The target is a PepSY domain-containing protein from Lentisphaerota, possibly a single domain of it.

Target sequence: MDQKGIPSDIVRKLMSEYAKCHLSEVDIRPERPSNCNTYLPTLEPCWYVYVPWGDGKIALRSSRVIIMSKATGKILYEGGAGDEG

Starting antibody Fv, numbered sequentially along each chain: VH: EVQLQESGPSLVKPSQTLSLTCSVTGDSITPGIWSWIRKFPGNKLEYMGYITFLGSATYHPSLKSRISITRDTSKNQHYLQLSSVTTEDTATYYCANYLLTYWGEGTLVTVSA VL: DIVLTQSPATLSVTPGDSVSLSCRASQSVGTNLHWYQQKSHESPRLLIKYADELESGIPSRFSGSGSGTDFTLSINSVETEDFGMYFCQQGYKLPKTFGGGTKLEIK

Structure prediction before any mutation:
Amino acid sequence: MDQKGIPSDIVRKLMSEYAKCHLSEVDIRPERPSNCNTYLPTLEPCWYVYVPWGDGKIALRSSRVIIMSKATGKILYEGGAGDEG
Amino acid sequence: EVQLQESGPSLVKPSQTLSLTCSVTGDSITPGIWSWIRKFPGNKLEYMGYITFLGSATYHPSLKSRISITRDTSKNQHYLQLSSVTTEDTATYYCANYLLTYWGEGTLVTVSA
Amino acid sequence: DIVLTQSPATLSVTPGDSVSLSCRASQSVGTNLHWYQQKSHESPRLLIKYADELESGIPSRFSGSGSGTDFTLSINSVETEDFGMYFCQQGYKLPKTFGGGTKLEIK
């Protein structure tokens, strides 16, 4: 299927570099996952990019998600996804 | 609203390096992914490449040996350098965002002895 | 590179006429095909994105259709401000490529 916006292969390389993780550790979702509980005030289409925390801490915590505008590549949110468990 | 403006010399001699600046202003698109495009006499458009906000650039294969796209995030600017120019590089040069929805005004660069 | 072939090269019309411009791709680009207008001494202006989505601020007399390799830009009742060059552009595969253009001119 055709993808709108910045292509996911560009996003994967960009997010691997940004989060300092391996390409295989970048999990890109084309739509908000049902268990992603962050609030975004915008309706623009986004990539939902899951990456490791990479800080070595072992604690119960939600997934790390970076939410990126499909149109601009701007990072609109970076932090926990609120999906703990 | 995003605004883009190209600047640089309008006349470049053959074998020299063409150097242009794109200045980006506006309230919503920084950081982003930025493109350079040129339009030759005769209305042929060529996509030259892009740069990400992390400084990684990707180029049209035909230009890869001569092109450099760089940026300075503190100035909200990105740059085009094209080395070893010939008269065939005479064109209007535009900067734009990655999806080509916002374009600069364009600047004509003439390569002439 | 994906080659986009636009036809006709020149289209001479009277204001009020309805016209269609063709863009054909050398291989499928899905719906990742976009249409631009460029008037003399201006930058390209996006009209239609993703084959059929009208860009915000563009008059509704412009419309697009097609998928795969065959695409059409339609202008219903051409107005005097519509004369100029029209380009298609594919974003399916790098490098992005443009068609050779159609000149829309007054008859």
């Amino acid at each position: 299927m055709d993808q709108k916006g910045i292509p996911s292969d560009i996003v994967r390389k960009l997010m691997s570099e940004y989060a300092k993780c391996h390409l295989s550790e970048v999990d890109i979702r084309p739509e908000r996952p049902s268990n992603c509980n962050t609030y975004l005030p915008t309706l623009e289409p986004c990539w939902y990019v899951y990456v490791p925390w990479g800080d070595g801490k072992i604690a119960l915590r939600s997934s790390r998600v970076i939410i990126m505008s499909k149109a601009t590549g701007k990072i609109l949110y970076e932090g926990g996804a609120g999906d703990e468990g | 609203e995003v605004q883009l403006q190209e600047s640089g010399p309008s006349l470049v001699k053959p074998s020299q390096t063409l150097s242009l600046t794109c200045s980006v202003t506006g309230d919503s698109i920084t950081p982003g992914i930025w493109s350079w495009i040129r339009k030759f006499p005769g209305n042929k458009l060529e996509y030259m490449g892009y740069i990400t906000f992390l400084g990684s650039a990707t180029y049209h294969p035909s230009l890869k040996s001569r092109i450099s796209i760089t940026r300075d995030t503190s100035k909200n600017q990105h740059y085009l350098q094209l080395s070893s120019v010939t008269t065939e590089d005479t064109a209007t040069y535009y900067c734009a965002n990655y999806l080509l929805t916002y374009w600069g005004e364009g600047t004509l660069v003439t390569v002439s002895a | 590179d994906i080659v986009l072939t636009q036809s006709p090269a020149t289209l001479s019309v009277t204001p009020g006429d309805s016209v269609s411009l063709s863009c054909r791709a050398s291989q499928s680009v899905g719906t990742n095909l976009h249409w631009y207008q460029q008037k003399s001494h201006e930058s390209p202006r996006l009209l239609i994105k993703y084959a059929d989505e009208l860009e915000s601020g563009i008059p509704s007399r412009f419309s697009g259709s097609g998928s795969g390799t065959d695409f059409t830009l339609s202008i219903n009742s051409v107005e005097t401000e519509d004369f100029g060059m029209y380009f298609c552009q594919q974003g399916y595969k790098l490098p992005k490529t443009f068609g050779g253009g159609t000149k829309l001119e007054i008859k």

All structures and effects on binding described here come from computation, not from experiment.

Trial 1 swaps G to S at heavy position 32 and Y to D at light position 50. Predicted binding is much weaker than for the starting design, which remains the baseline. Heavy G32 only grazes target T72, while light Y50 rests against target K4 and hydrogen-bonds to the G5 backbone. The variant cannot be placed reliably. Losing the aromatic ring is a plausible cause, but neither swap is tested alone.

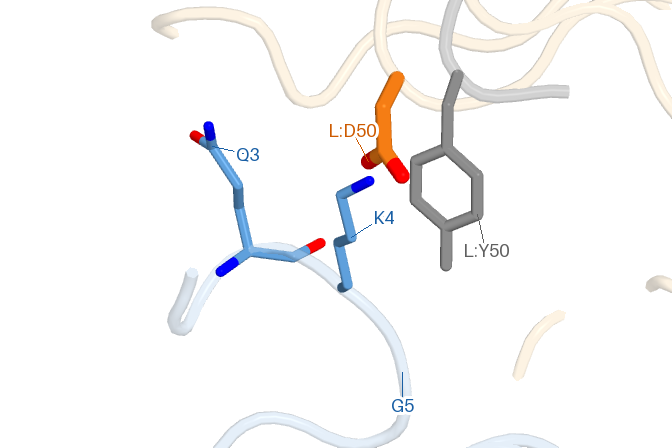
Y to D at light position 50 near target Q3, K4 and G5, with the old side chain gray, the new one orange and target residues blue. In every panel, a dashed line is a polar contact in that particular model; the text counts only contacts that most of the models share.

Trial 2 swaps Y to L at heavy position 98, in CDR-H3. The modelled interaction is about as strong as before, and the baseline stays. Tyrosine lies against target I6, P7 and I10; leucine keeps the isoleucines and gives up P7. A nonpolar side chain seems sufficient here, even without a ring.

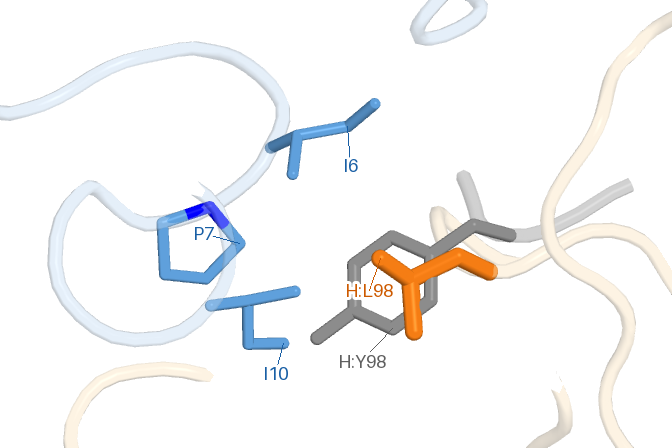
Y to L at heavy position 98, beside target I6, P7 and I10.

Trial 3 swaps L to V at heavy position 54, in CDR-H2. Predicted binding is stronger, and this becomes the baseline. Both side chains sit against L14, E17 and Y18 on the target's helix, so the contacts do not explain the gain. The shorter, less flexible valine may fit that surface more easily.

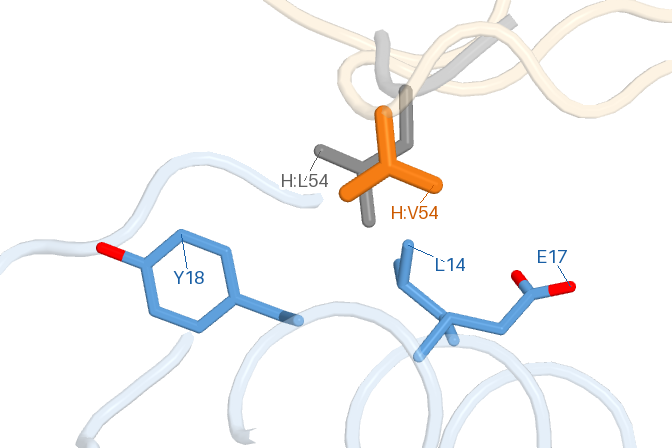
L to V at heavy position 54, beside target L14, E17 and Y18.

Trial 4 makes two swaps in heavy CDR-H1, S to E at position 28 and G to A at position 32. The modelled interaction gets stronger, and both carry forward. Where glycine only brushed target T72, alanine makes a backbone-to-backbone hydrogen bond with it and nestles against G73. E28, like the serine before it, is just within reach of target K74. Heavy T30 loses its packing against K74, and light T31 its backbone hydrogen bond to target D2. This trial alone cannot divide the credit.

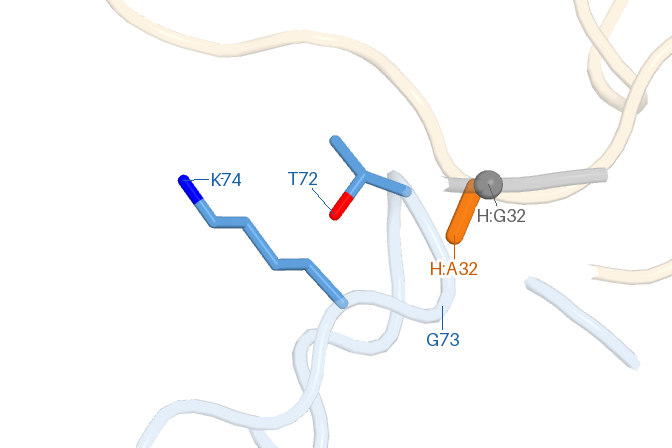
G to A at heavy position 32, beside target T72, G73 and K74.

Trial 5 swaps E back to S at heavy position 28. Predicted binding is weaker, so E28 stays. The glancing contact with target K74 disappears. With A32 held fixed, this shows that the glutamate contributes, perhaps through a loose attraction to the lysine's positive charge.

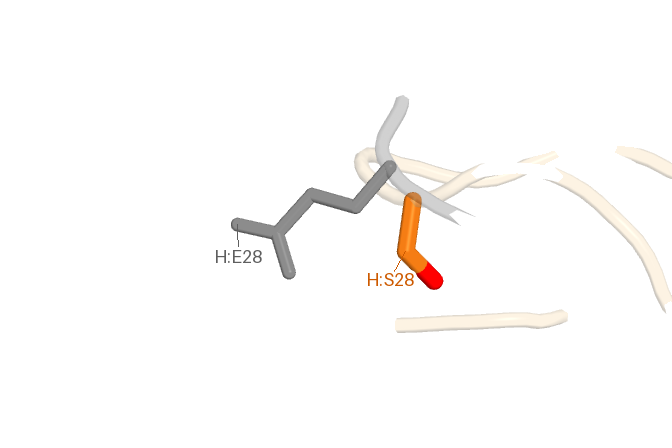
E to S at heavy position 28, with no target residue close enough to draw.

Trial 6, K to Y at light position 96 in CDR-L3, weakens the modelled interaction and is dropped. Lysine has no lasting contact with the target, and tyrosine only skims target I10. That does not account for the loss, though the ring could crowd neighboring binder residues.

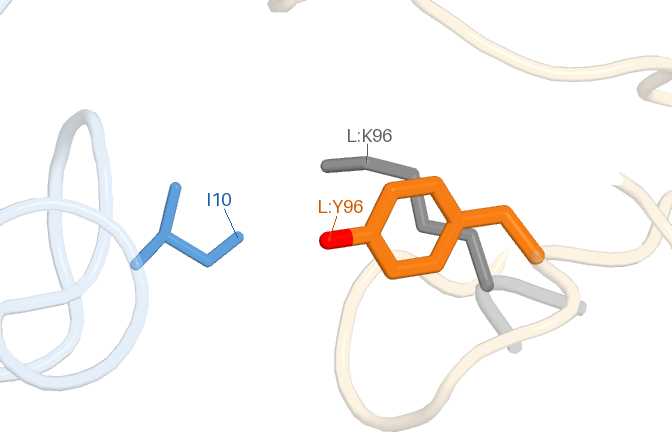
K to Y at light position 96, near target I10.

Trial 7 swaps L to D at heavy position 99, in CDR-H3. Predicted binding is far weaker than the baseline's. Leucine lies against target G5 and A71, whereas aspartate hardly reaches A71, and the backbone bond between heavy A32 and target T72 also goes. These small target residues probably favor nonpolar cover and offer little to offset a buried charge.

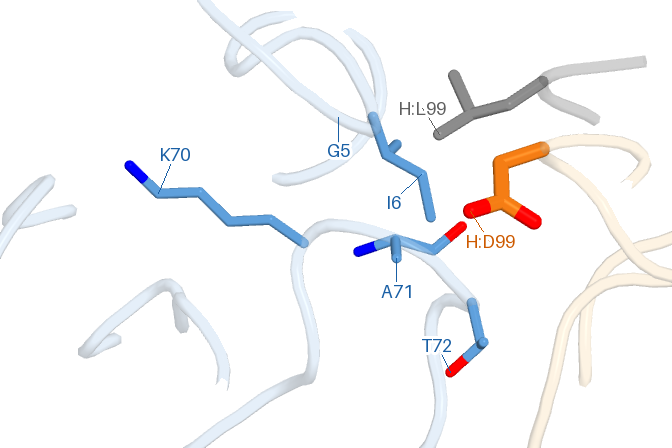
L to D at heavy position 99, among target G5, I6, K70, A71 and T72.

In trial 8, Y to W at heavy position 98, the modelled interaction gets much weaker, and tyrosine stays. Tryptophan still meets target I6, P7 and I10, but heavy Y50 loses its hold on I10. Since the smaller leucine is tolerated, the likely problem is bulk that disturbs the packing nearby.

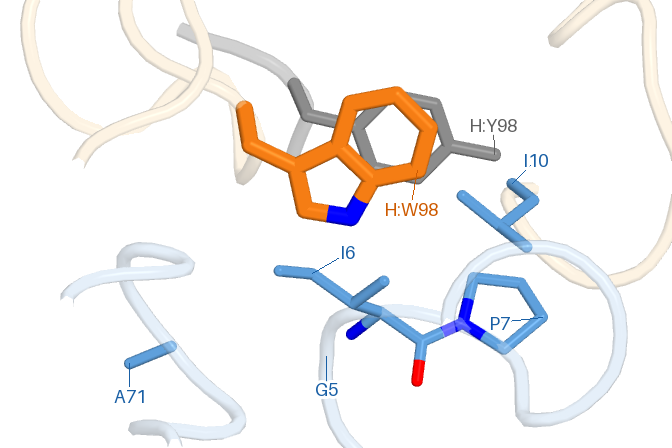
Y to W at heavy position 98, among target G5, I6, P7, I10 and A71.

Trial 9 swaps V to D at heavy position 54. Predicted binding falls sharply, and the swap is discarded. Valine's contacts with target L14, E17 and Y18 give way to an uncertain binding arrangement. Aspartate would put a negative charge beside E17 and against a greasy surface, which may be why it fares so differently from valine and leucine.

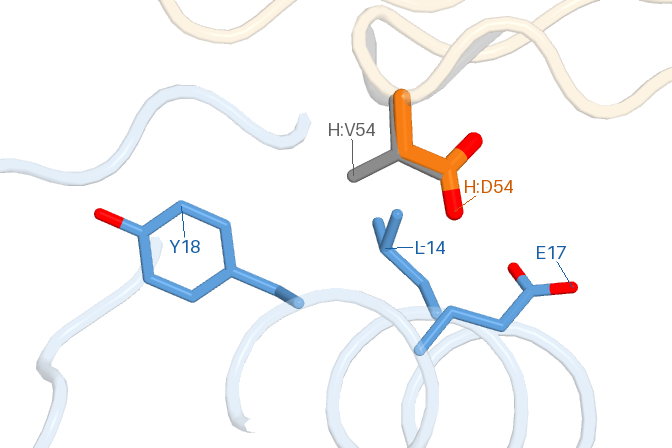
V to D at heavy position 54, laid onto the earlier design's pose beside target L14, E17 and Y18.

Trial 10, L to E at light position 94 in CDR-L3, leaves predicted binding essentially unchanged, and the baseline is kept. Either side chain makes only marginal contact with target I10. The position probably faces enough water to accommodate a charge.

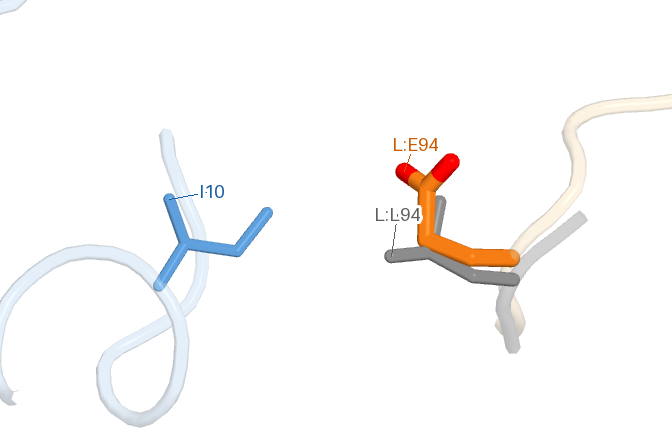
L to E at light position 94, near target I10.

Trial 11 combines F to I at heavy position 53 with V to K at heavy position 54. The modelled interaction gets far weaker, and neither is kept. In the baseline, F53 fits against target L14, Y18, M68 and I75, with V54 alongside on the helix. The variant has no dependable pose. Removing the ring and adding a charge could each spoil this hydrophobic patch, and their effects cannot be separated.

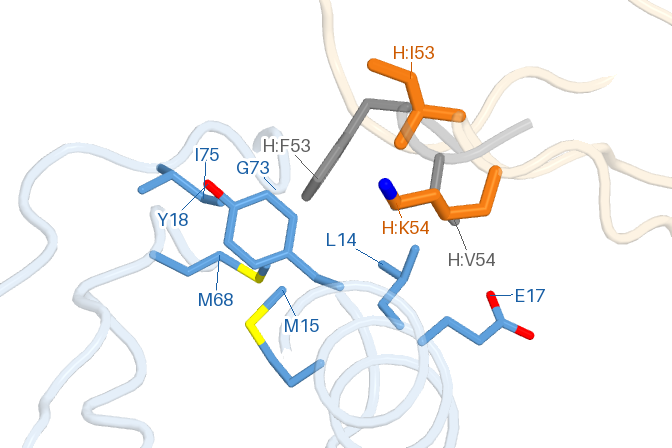
F to I at heavy position 53 and V to K at heavy position 54, near target L14, E17, Y18, M68 and I75.

Trial 12 swaps only F to N at heavy position 53. Predicted binding is much weaker than the baseline's. Asparagine hydrogen-bonds to the backbone of target G73 but gives up all of phenylalanine's packing, and heavy A32 loses its backbone bond to target T72. The new polar contact appears to be a poor trade for the buried ring.

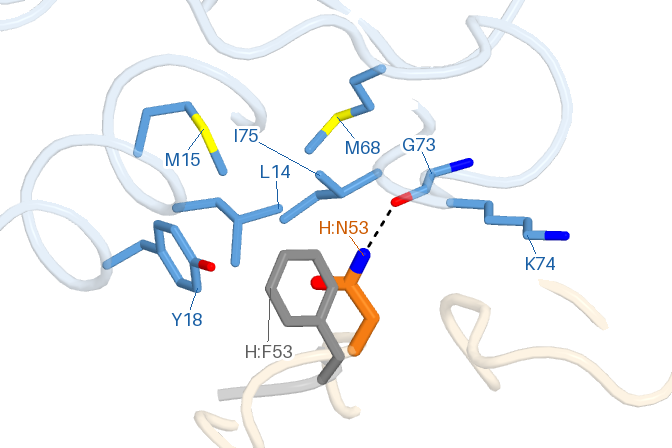
F to N at heavy position 53, near target L14, Y18, M68, G73 and I75.

With trial 13, F to Y at heavy position 53, the modelled interaction gets weaker, so phenylalanine stays. Tyrosine keeps target L14, Y18 and I75, loses M68 and hydrogen-bonds to the G73 backbone. Light T31 regains its backbone bond to target D2, but heavy A32 again loses its bond to target T72. The ring probably explains the milder loss than with asparagine, while a polar group reaching G73 may unsettle CDR-H1 in both variants.

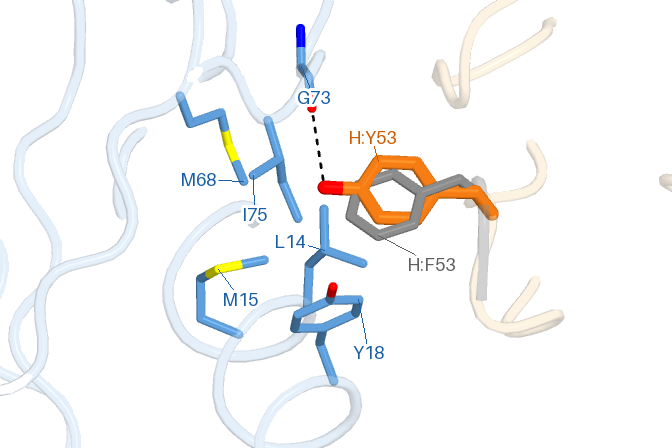
F to Y at heavy position 53, near target L14, Y18, M68, G73 and I75.

Trial 14 swaps T to V at heavy position 52, in CDR-H2. Predicted binding is far weaker, and the baseline stands. Threonine sits against target L14, while the valine variant has no reliable placement. The two are nearly the same shape, so that contact does not explain the loss; the hydroxyl may help hold the loop's conformation.

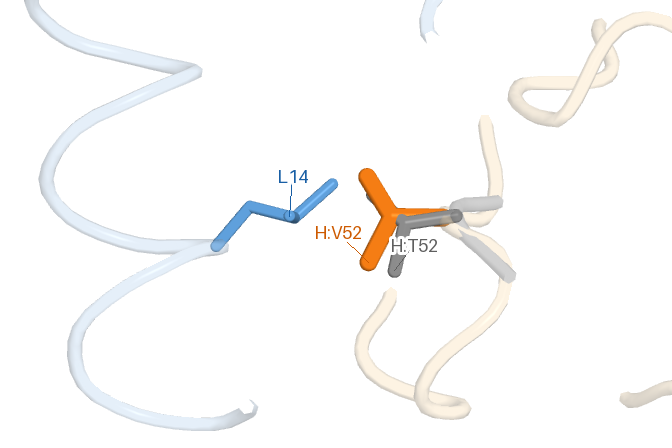
T to V at heavy position 52, beside target L14.

Trial 15, T to H at heavy position 58 in CDR-H2, gives a weaker modelled interaction and is set aside. Threonine lightly touches target K13, and histidine makes no persistent target contact. So faint a contact leaves the cause unclear.

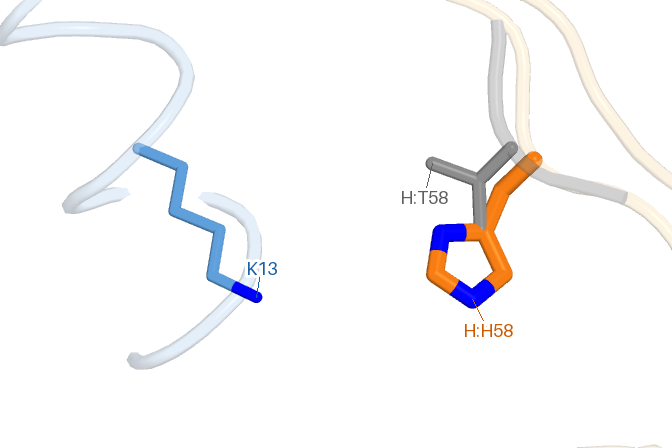
T to H at heavy position 58, near target K13.

Trial 16 pairs Y to K at heavy position 50 with E to Q at light position 53. Predicted binding is much weaker, and both are dropped. The lysine only grazes target I10, which tyrosine covered, and the neutral glutamine cannot keep glutamate's salt bridge to target K4. Heavy V54 also loses target E17, and heavy Y98 loses target I6. Either swap, or both, could be responsible.

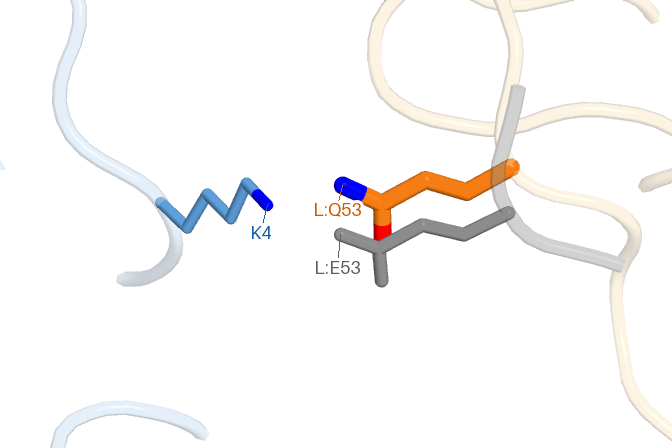
E to Q at light position 53, beside target K4.

Trial 17 swaps A to D at heavy position 32 and E to K at light position 53. The modelled interaction gets far weaker, leaving the baseline in place. A32 sits close against target T72 and G73, and light E53 pairs with target K4; the variant's position on the target is uncertain. Aspartate may fit poorly against that backbone, and lysine would be expected to repel K4, but neither effect is isolated.

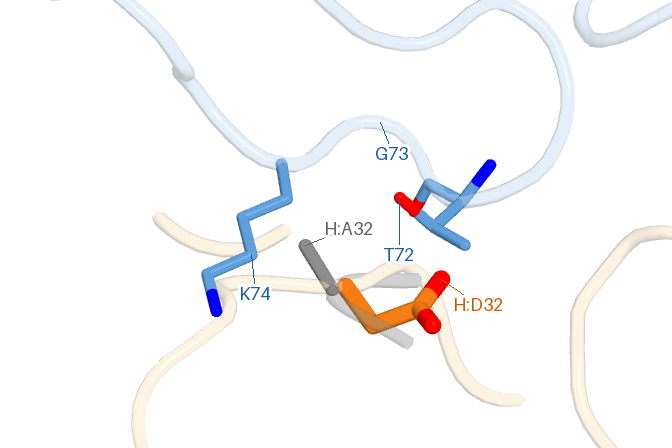
A to D at heavy position 32, laid onto the earlier design's pose beside target T72, G73 and K74.

Trial 18 swaps I to R at heavy position 29, in CDR-H1. Predicted binding is stronger, and the swap is kept. Both residues only skim target T72 and K74, and heavy Y98 loses its contact with target I6, so the contacts offer no clear reason. Arginine may alter how the loop sits.

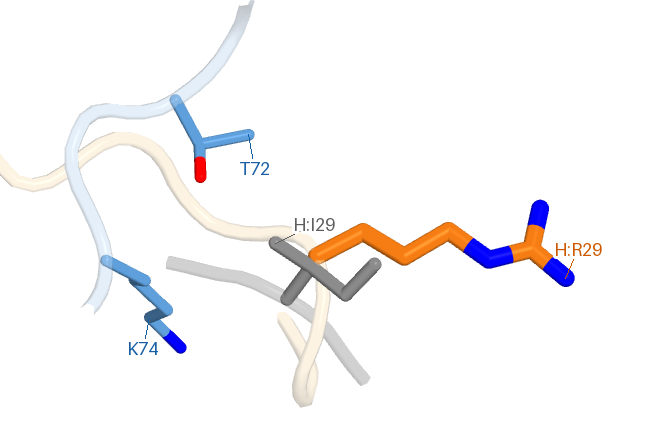
I to R at heavy position 29, near target T72 and K74.

This last design is the best overall, with a confidently modelled interface and much stronger predicted binding than the start. It carries S to E at position 28, I to R at position 29, G to A at position 32 and L to V at position 54, all in the heavy chain.

Final design: VH: EVQLQESGPSLVKPSQTLSLTCSVTGDERTPAIWSWIRKFPGNKLEYMGYITFVGSATYHPSLKSRISITRDTSKNQHYLQLSSVTTEDTATYYCANYLLTYWGEGTLVTVSA VL: DIVLTQSPATLSVTPGDSVSLSCRASQSVGTNLHWYQQKSHESPRLLIKYADELESGIPSRFSGSGSGTDFTLSINSVETEDFGMYFCQQGYKLPKTFGGGTKLEIK

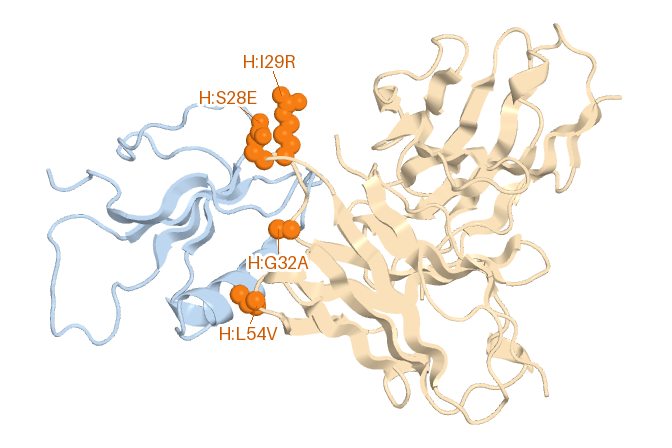
The final complex, with the target pale blue, the binder pale orange and side chains that differ from the start as orange spheres.

The predictions favor a closely fitted, mostly hydrophobic core. Heavy position 53 does best with phenylalanine against target L14, Y18, M68 and I75, flanked by threonine at 52 and a compact valine at 54. Heavy 98 takes tyrosine or leucine near target I10, and heavy 99 suits leucine over target G5 and A71. Heavy I33 and Y50 complete the cover of target I6 and I10.

Polar contacts surround this core. In the final model, heavy E28 makes a backbone hydrogen bond to target K74, heavy A32 bonds to the target T72 backbone, and heavy S56 bonds to target E17. Light Y50 and E53 hold target K4, though they are changed only alongside other swaps. Arginine is favored at heavy 29 for unclear reasons, and light 94 accepts leucine or glutamate.

The predictions argue against aspartate at heavy 54 or 99, tryptophan at heavy 98, polar groups at heavy 53 and valine at heavy 52, and more mildly against histidine at heavy 58 and tyrosine at light 96. On this target, they favor keeping the nonpolar fit over trading it for an extra hydrogen bond.